Client: The target is a sulfurtransferase TusA family protein.

Target sequence: MSESSLPKPVKSLDLRQTKCPLNFVQTKLALEKLALGQVLEVWILSEAESALNIPKSIAQEGHTVIQTVNELNGSQKLWIERCK

Starting minibinder: SSSKAVKKKLLKILEDAYEKAKKSGKLSDIQKINIKGLIDFVDKMSDEELVKNPAVSDDALENLAKKLNKAGGNVKAAMDVLVDFFEKILAKQ

Here is the predicted structure of the unmutated complex.
């Protein structure tokens, strides 16, 4: 797979120190400040509840996780497209 | 008039909104987790922390309650109201 074929994020949030559901609050609000089709990058911990809850919460809000990359250091990078 | 009264009032508003969302039959599992998590976050804040936050005033709580009552059982509308309110709390911490 090639990341070069995906739209690049216009903003990045590091939420690895932010607990659920406040990380969802911040993610939703950051997405709402973007234009439709723009991409938000979000960093979370791979093995925390946020790794399950953020994608589910974003899908419930009508947005799309277009890429997930797991790093060996226990971090996870999400690219989220604003769809609504 | 006390810091304990502000926290009790906020928790009551949130718990009432949660019960309305549950009664709607439209509350998803992830929405339940998120609302319960917001209630827990307030519950774990100290009374002093909460009352000193400018986003938590009697007027702000009255406005929150009005917006949540307007949302009623519309879960998406309630979530939007909750997220906006909690953004203000986080911005002032």
């Amino acid at each position: 797979m090639s990341e070069s074929s995906l739209p690049k994020p216009v903003k990045s949030l590091d939420l690895r120190q932010t607990k659920c559901p406040l990380n969802f609050v911040q993610t939703k609000l950051a997405l709402e400040k973007l234009a439709l089709g723009q991409v938000l990058e979000v960093w979370i911990l791979s093995e925390a509840e946020s790794a399950l809850n953020i994608p589910k919460s974003i899908a419930q809000e009508g947005h799309t996780v277009i890429q997930t990359v797991n790093e060996l250091n226990g971090s996870q990078k999400l690219w989220i497209e604003r769809c609504k | 008039s006390s810091s304990k009264a502000v926290k009790k009032k906020l928790l009551k508003i949130l718990e009432d909104a949660y019960e309305k969302a549950k009664k709607s039959g439209k509350l998803s599992d992830i929405q339940k987790i998120n609302i319960k998590g917001l209630i827990d976050f307030v519950d774990k804040m100290s009374d002093e922390e909460l009352v000193k936050n400018p986003a938590v005033s009697d007027d702000a709580l009255e406005n929150l309650a009005k917006k949540l009552n307007k949302a009623g059982g519309n879960v998406k509308a309630a979530m939007d109201v909750l997220v906006d309110f909690f953004e203000k709390i986080l911005a002032k911490q």

All structures and binding changes here are computed predictions, not measurements.

If you try Ile30Glu + Asn34Tyr + Val83Asp in the binder, what do you anticipate for binding?

Consultant: A steep predicted decline. In the starting design, Ile30 rests against target Asn53, Lys56, Ser57 and Gln60. Binder Asn34 touches target Pro21 and Phe24 and hydrogen-bonds to Ser57, while binder Val83 nestles among target Val25, Lys28 and Leu29. The variant has no reliable pose, plausibly because burying charges and fitting a bulky ring are both costly.

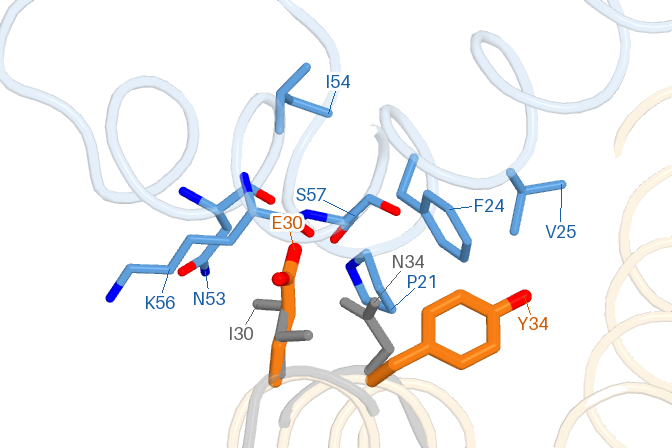
Ile30Glu + Asn34Tyr overlaid on the earlier pose, with old side chains gray, new ones orange, and target residues, including Phe24, Lys56 and Ser57, blue. Dashes in these pictures mark polar contacts in a single prediction; the text follows the consensus of the predictions, so the two can differ.

Client: Does Asn34Phe + Glu87Asp + Leu90Met raise, lower or preserve binding?

Consultant: It lowers predicted binding sharply. On binder helix 5, Glu87 leans on target Leu29, and Leu90 on target Leu22 and Gln26. Aspartate has less reach, and phenylalanine cannot make Asn34's hydrogen bond, but without a dependable pose these are only possible causes.

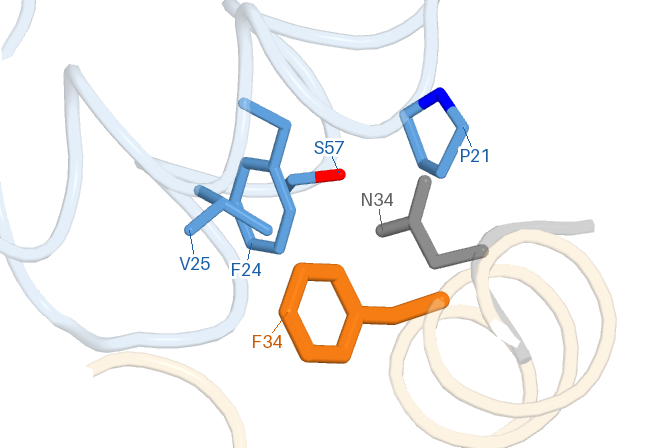
Asn34Phe beside target Pro21, Phe24, Val25 and Ser57.

Client: Does Ile30Thr + Gln31Asp + Leu38Met bind less well than the running best?

Consultant: Yes, less well, as modelled. On binder helix 2, Thr30 and Asp31 hydrogen-bond to target Gln60 where their predecessors packed against it, and Met38 keeps leucine's contact with target Pro21. But position 30 loses target Asn53 and Ser57, and binder Asn34 trades Pro21 for a hydrogen bond to Asn53. The new bonds apparently don't repay the lost packing.

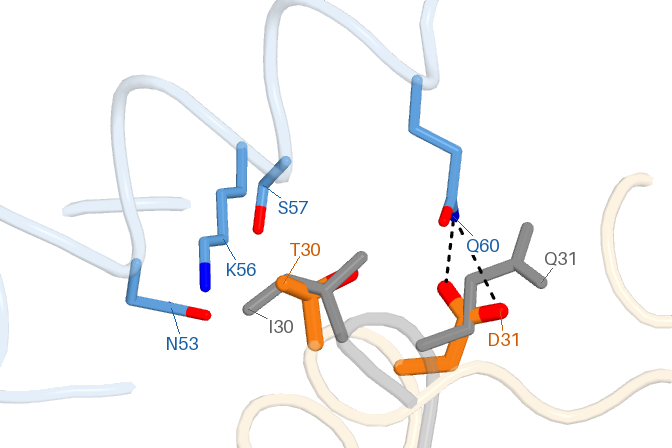
Ile30Thr + Gln31Asp with target Asn53, Lys56, Ser57 and Gln60.

Client: Would Ile33Thr + Asn34Leu bind more weakly or more strongly?

Consultant: Much more weakly, the prediction says, with no settled pose. Binder Ile33 only grazes target Asn53, so I suspect position 34: leucine is near asparagine's size but cannot hydrogen-bond to target Ser57. The pairing leaves that unproven.

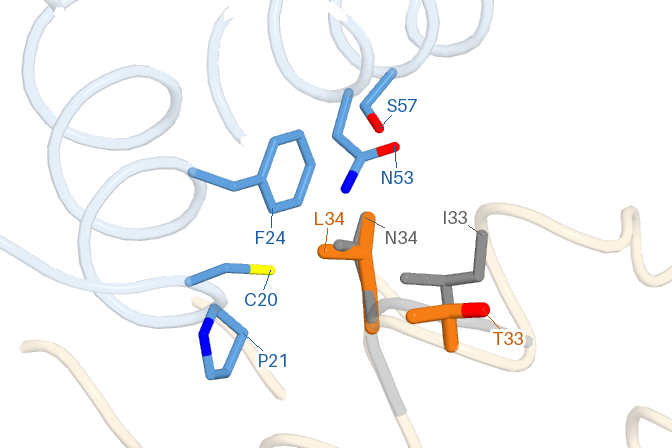
Ile33Thr + Asn34Leu near target Pro21, Phe24, Asn53 and Ser57.

Client: Is Leu38Tyr + Asp80Gln + Glu87Trp a stronger binder?

Consultant: No, it's predicted to be far weaker. Glutamine removes the charge behind binder Asp80's salt bridge to target Lys28, and large rings replace the side chains touching target Pro21 and Leu29. Either change could hurt, but the variant's placement is too uncertain to tell.

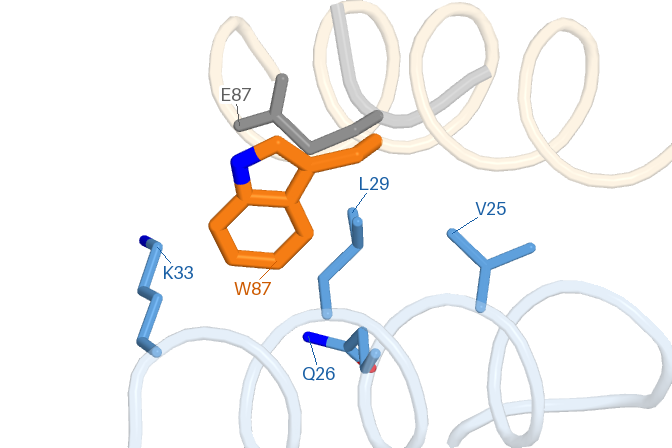
Glu87Trp with target Val25, Gln26, Leu29 and Lys33.

Client: How does Gly37Leu + Glu87Trp alter recognition of the target?

Consultant: Predicted recognition worsens greatly, and no trustworthy pose emerges. Binder Gly37 just brushes target Pro21, where leucine may not fit. Tryptophan might also crowd target Leu29, though it is again not the only change.

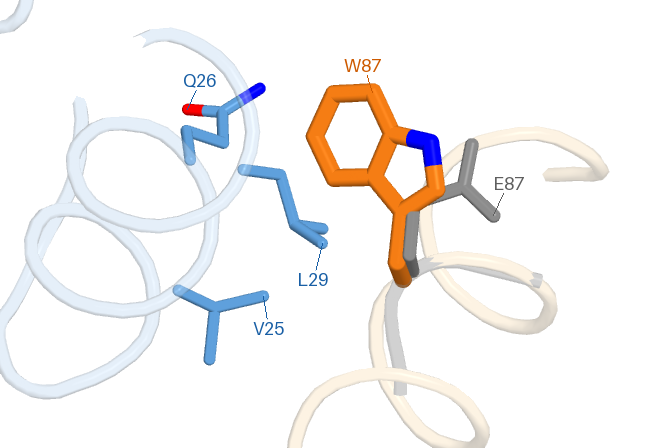
Glu87Trp overlaid on the earlier pose, near target Val25, Gln26 and Leu29.

Client: What do you anticipate from Ser28Lys + Gln31Ala?

Consultant: A large computed decline. Binder Ser28, in a loop, hydrogen-bonds to target Gln60, and binder Gln31 lies against the same residue. Both replacements hardly meet it, which suggests that holding Gln60 matters.

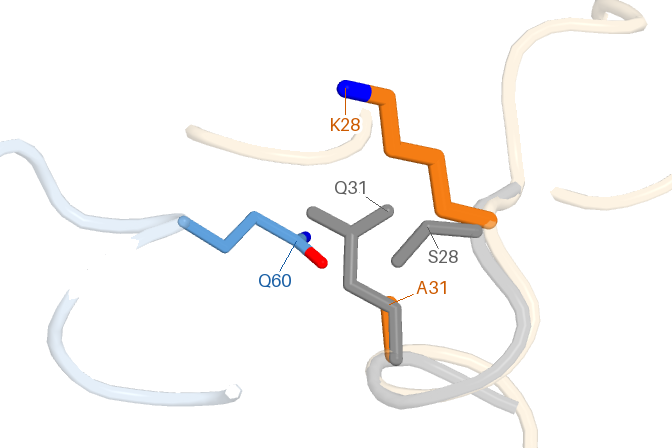
Ser28Lys + Gln31Ala beside target Gln60.

Client: Does Leu38Phe + Leu90Ile raise, lower or preserve binding?

Consultant: It raises predicted binding, and this becomes the running best. Binder Phe38 keeps target Pro21 and adds Val25. Binder Ile90 keeps target Leu22 and exchanges Gln26 for Val25, while binder Val83 gains target Phe24. Covering this nonpolar patch from both helices probably helps, though I can't credit either mutation alone.

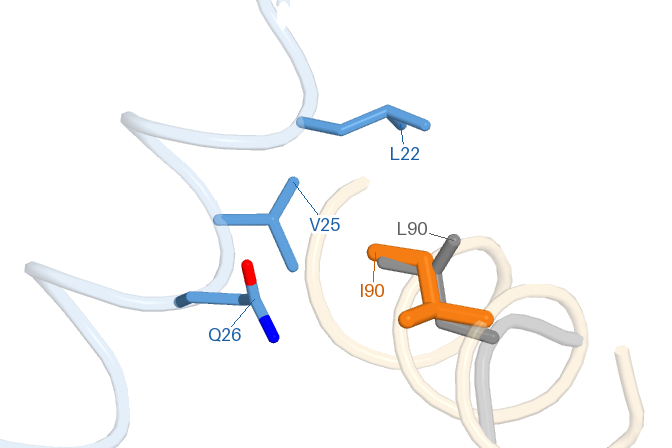
Leu90Ile with target Leu22, Val25 and Gln26.

Client: Does Ile30Val + Phe86Tyr + Glu87Arg bind less well than the running best?

Consultant: Yes, far less well in the prediction. One carbon smaller, Val30 loses target Asn53 and Gln60. Tyr86 gives up phenylalanine's faint touch on target Leu22 and Val25, and binder Ile90 also loses Val25. Arg87 still meets target Leu29. Thinner packing is a likely cause.

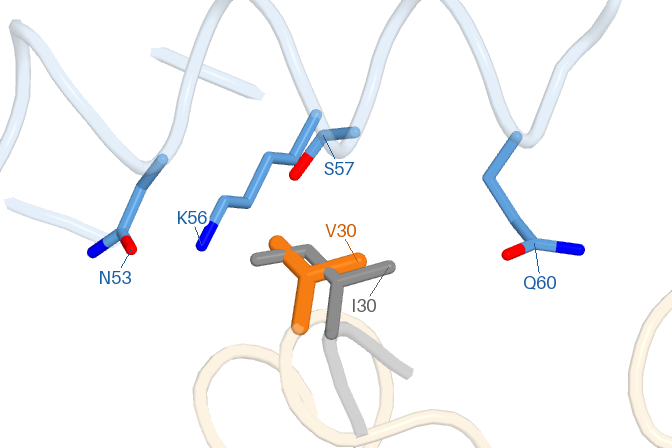
Ile30Val with target Asn53, Lys56, Ser57 and Gln60.

Client: Would Ile30Phe + Asp80Leu + Glu87Arg be weaker or stronger?

Consultant: Much weaker is the expectation, with no credible pose to inspect. Phenylalanine may overfill Ile30's site. Removing Asp80's salt bridge and adding arginine also makes helix 5 more positive, which may suit target Lys28 poorly.

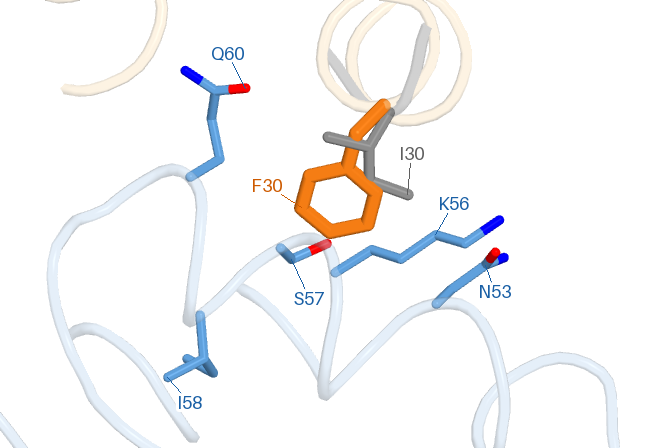
Ile30Phe overlaid on the earlier pose, near target Asn53, Lys56, Ser57 and Gln60.

Client: Is Ser28Glu + Phe38Ile + Asp80Pro a stronger binder?

Consultant: No, it's modelled as much weaker. Binder Glu28 and Pro80 lose the links to target Gln60 and Lys28, and Ile38 keeps target Pro21 but not Val25. The binder shifts: its Glu87 now pairs with target Lys28, while its Ile30 and Gln31 leave Gln60. Proline, lacking a backbone amide hydrogen, may also disturb helix 5.

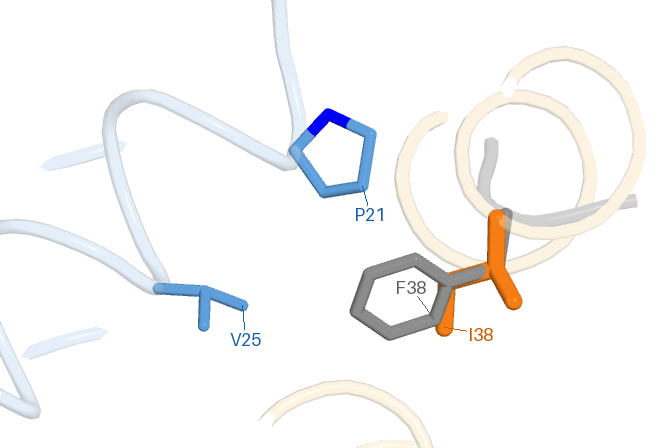
Phe38Ile beside target Pro21 and Val25.

Client: How does Val83Ile + Ile90Tyr alter recognition?

Consultant: Computed recognition worsens severely. Although larger, Ile83 loses target Val25 and Leu29, keeping Phe24 and Lys28. Binder Tyr90 leaves target Leu22 and Val25 to hydrogen-bond with Gln26, and binder Met79 loses target Phe24. The extra bulk seems to spoil how helix 5 sits.

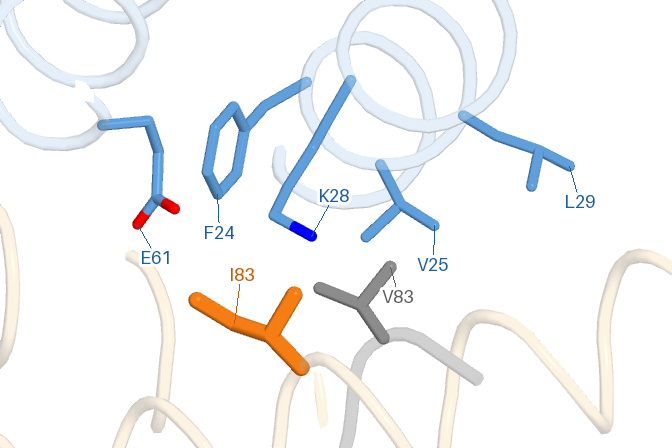
Val83Ile among target Phe24, Val25, Lys28 and Leu29.

Client: What would you expect from Ser28Thr + Phe41Met + Lys76Glu?

Consultant: A predicted improvement, so all three carry forward. Thr28 keeps the hydrogen bond to target Gln60 and now packs against it too, plausibly through its extra methyl group. Met41 touches target Leu22 as phenylalanine did. Glu76 makes no lasting contact, but it removes a positive charge near target Lys28, probably easing repulsion. Their contributions can't be separated.

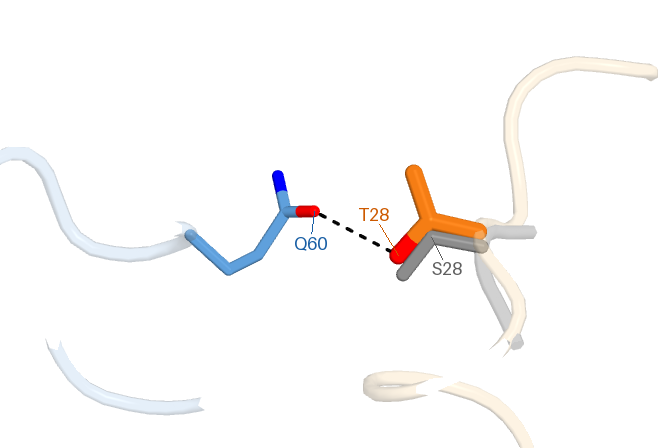
Ser28Thr beside target Gln60.

Client: Does Phe38Leu + Asn69Asp + Val83Ala raise, lower or preserve binding?

Consultant: It lowers modelled binding greatly and leaves the pose unresolved. Asn69, on binder helix 4, has no stable target contact to lose. Binder Phe38 and Val83 both cover target Val25, so shrinking them is the likelier problem.

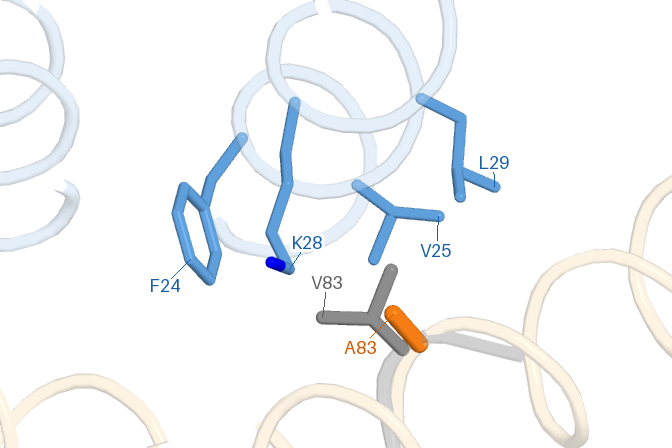
Val83Ala overlaid on the earlier pose, among target Phe24, Val25, Lys28 and Leu29.

Client: Does Phe38Leu + Val83Ala alone bind less well than the running best?

Consultant: Yes, far less well by prediction, again without a reliable pose. The drop therefore doesn't require Asn69Asp: trimming these two nonpolar side chains is enough.

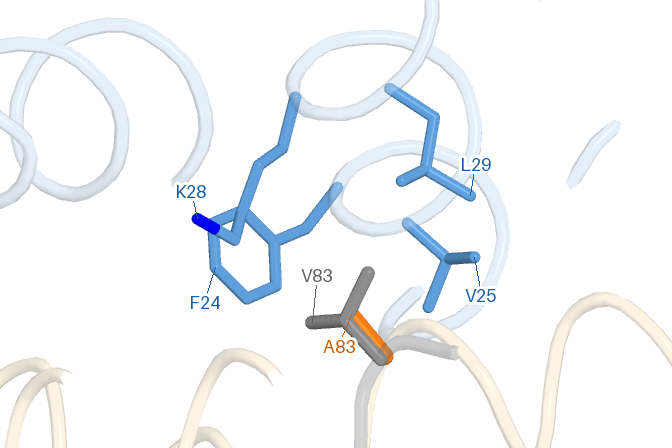
Val83Ala superimposed on the earlier pose, with target Phe24, Val25, Lys28 and Leu29.

Client: Would Phe38Leu + Glu76Asn + Val83Ala be weaker or stronger than the running best?

Consultant: Weaker, as computed. Leu38 keeps target Pro21, and Ala83 keeps target Lys28 and Leu29 while losing Phe24. Both lose target Val25, as does binder Ile90. Adding Glu76Asn makes the decline less severe, but its glancing contact with target Gln60 doesn't explain why.

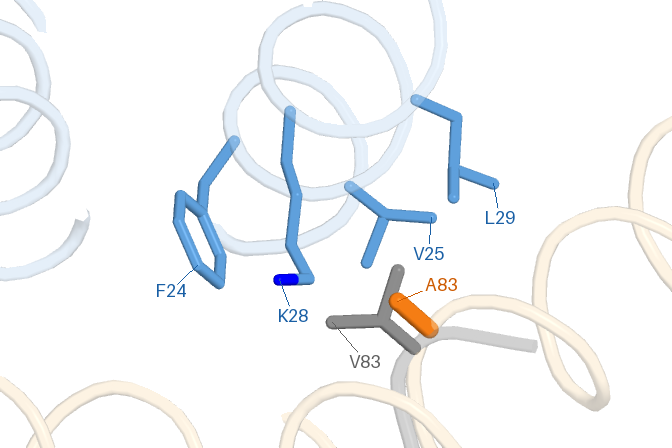
Val83Ala with target Phe24, Val25, Lys28 and Leu29.

Client: Is Ile33Phe + Glu76Gln + Ile90Leu a stronger binder?

Consultant: No, it's predicted to bind about as well, so the running best stays. Phe33 goes beyond isoleucine's light touch to meet target Cys20, Glu49 and Asn53, and binder Gln76 hydrogen-bonds to target Glu61. However, Ile90 in the running best touches target Leu22, Val25 and Gln26, and leucine keeps only Gln26. Gains and losses may cancel.

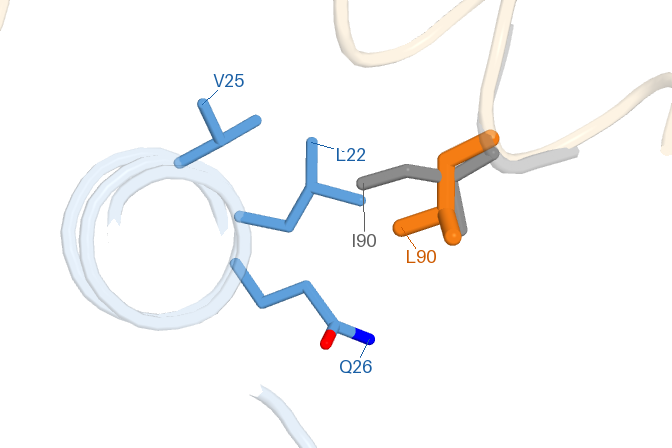
Ile90Leu with target Leu22, Val25 and Gln26.

Client: How does Ile30Val + Asn34Asp + Asp80Phe alter recognition?

Consultant: Predicted recognition falls steeply, with no clear pose. Valine offers less packing, aspartate puts a charge beside target Phe24, and phenylalanine cannot form the salt bridge to target Lys28. Any of these could contribute.

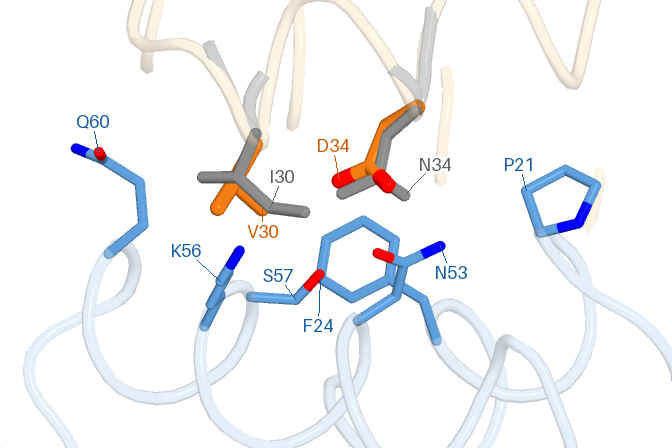
Ile30Val + Asn34Asp overlaid on the earlier pose, near target Phe24, Asn53, Ser57 and Gln60.

Client: Which design is best overall?

Consultant: The one carrying Ser28Thr + Leu38Phe + Phe41Met + Lys76Glu + Leu90Ile. It is predicted to bind better than the start, with a confidently modelled interface.

Its sequence: SSSKAVKKKLLKILEDAYEKAKKSGKLTDIQKINIKGFIDMVDKMSDEELVKNPAVSDDALENLAKKLNKAGGNVEAAMDVLVDFFEKIIAKQ

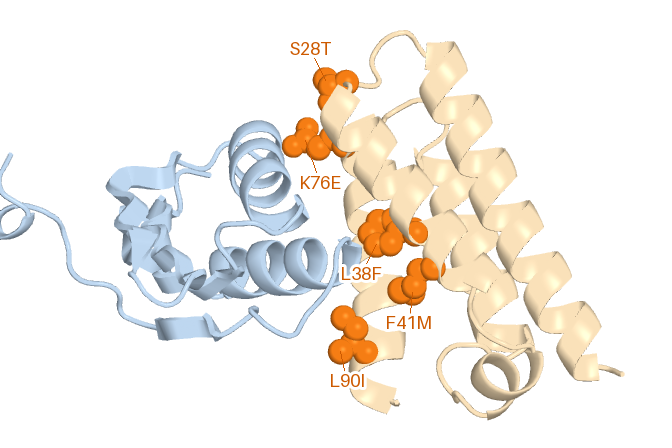
The whole final complex, with the target pale blue, the binder pale orange and side chains that differ from the start as orange spheres.

Client: What does this target want from a binder?

Consultant: The predictions favor close nonpolar cover of target Pro21, Leu22, Phe24, Leu29 and especially Val25. The binder surrounds Val25 with aromatic Phe38 and the beta-branched Val83 and Ile90. Its Met41, Met79 and Glu87 cover target Leu22, Phe24 and Leu29, respectively.

Along target Asn53 to Gln60, they favor isoleucine at binder position 30 with polar neighbors: Thr28 and Gln31 holding target Gln60, and a small, neutral Asn34 hydrogen-bonding to target Ser57. Near target Lys28, they favor an acidic side chain at binder position 80 and no positive charge at 76.

Because the mutations come in groups, these preferences are inferences. Still, the predictions argue against replacing binder Ile30, Asn34 or Asp80, shrinking positions 38 and 83 together, adding bulk at 83, 87 or 90, and trading snug packing for extra hydrogen bonds.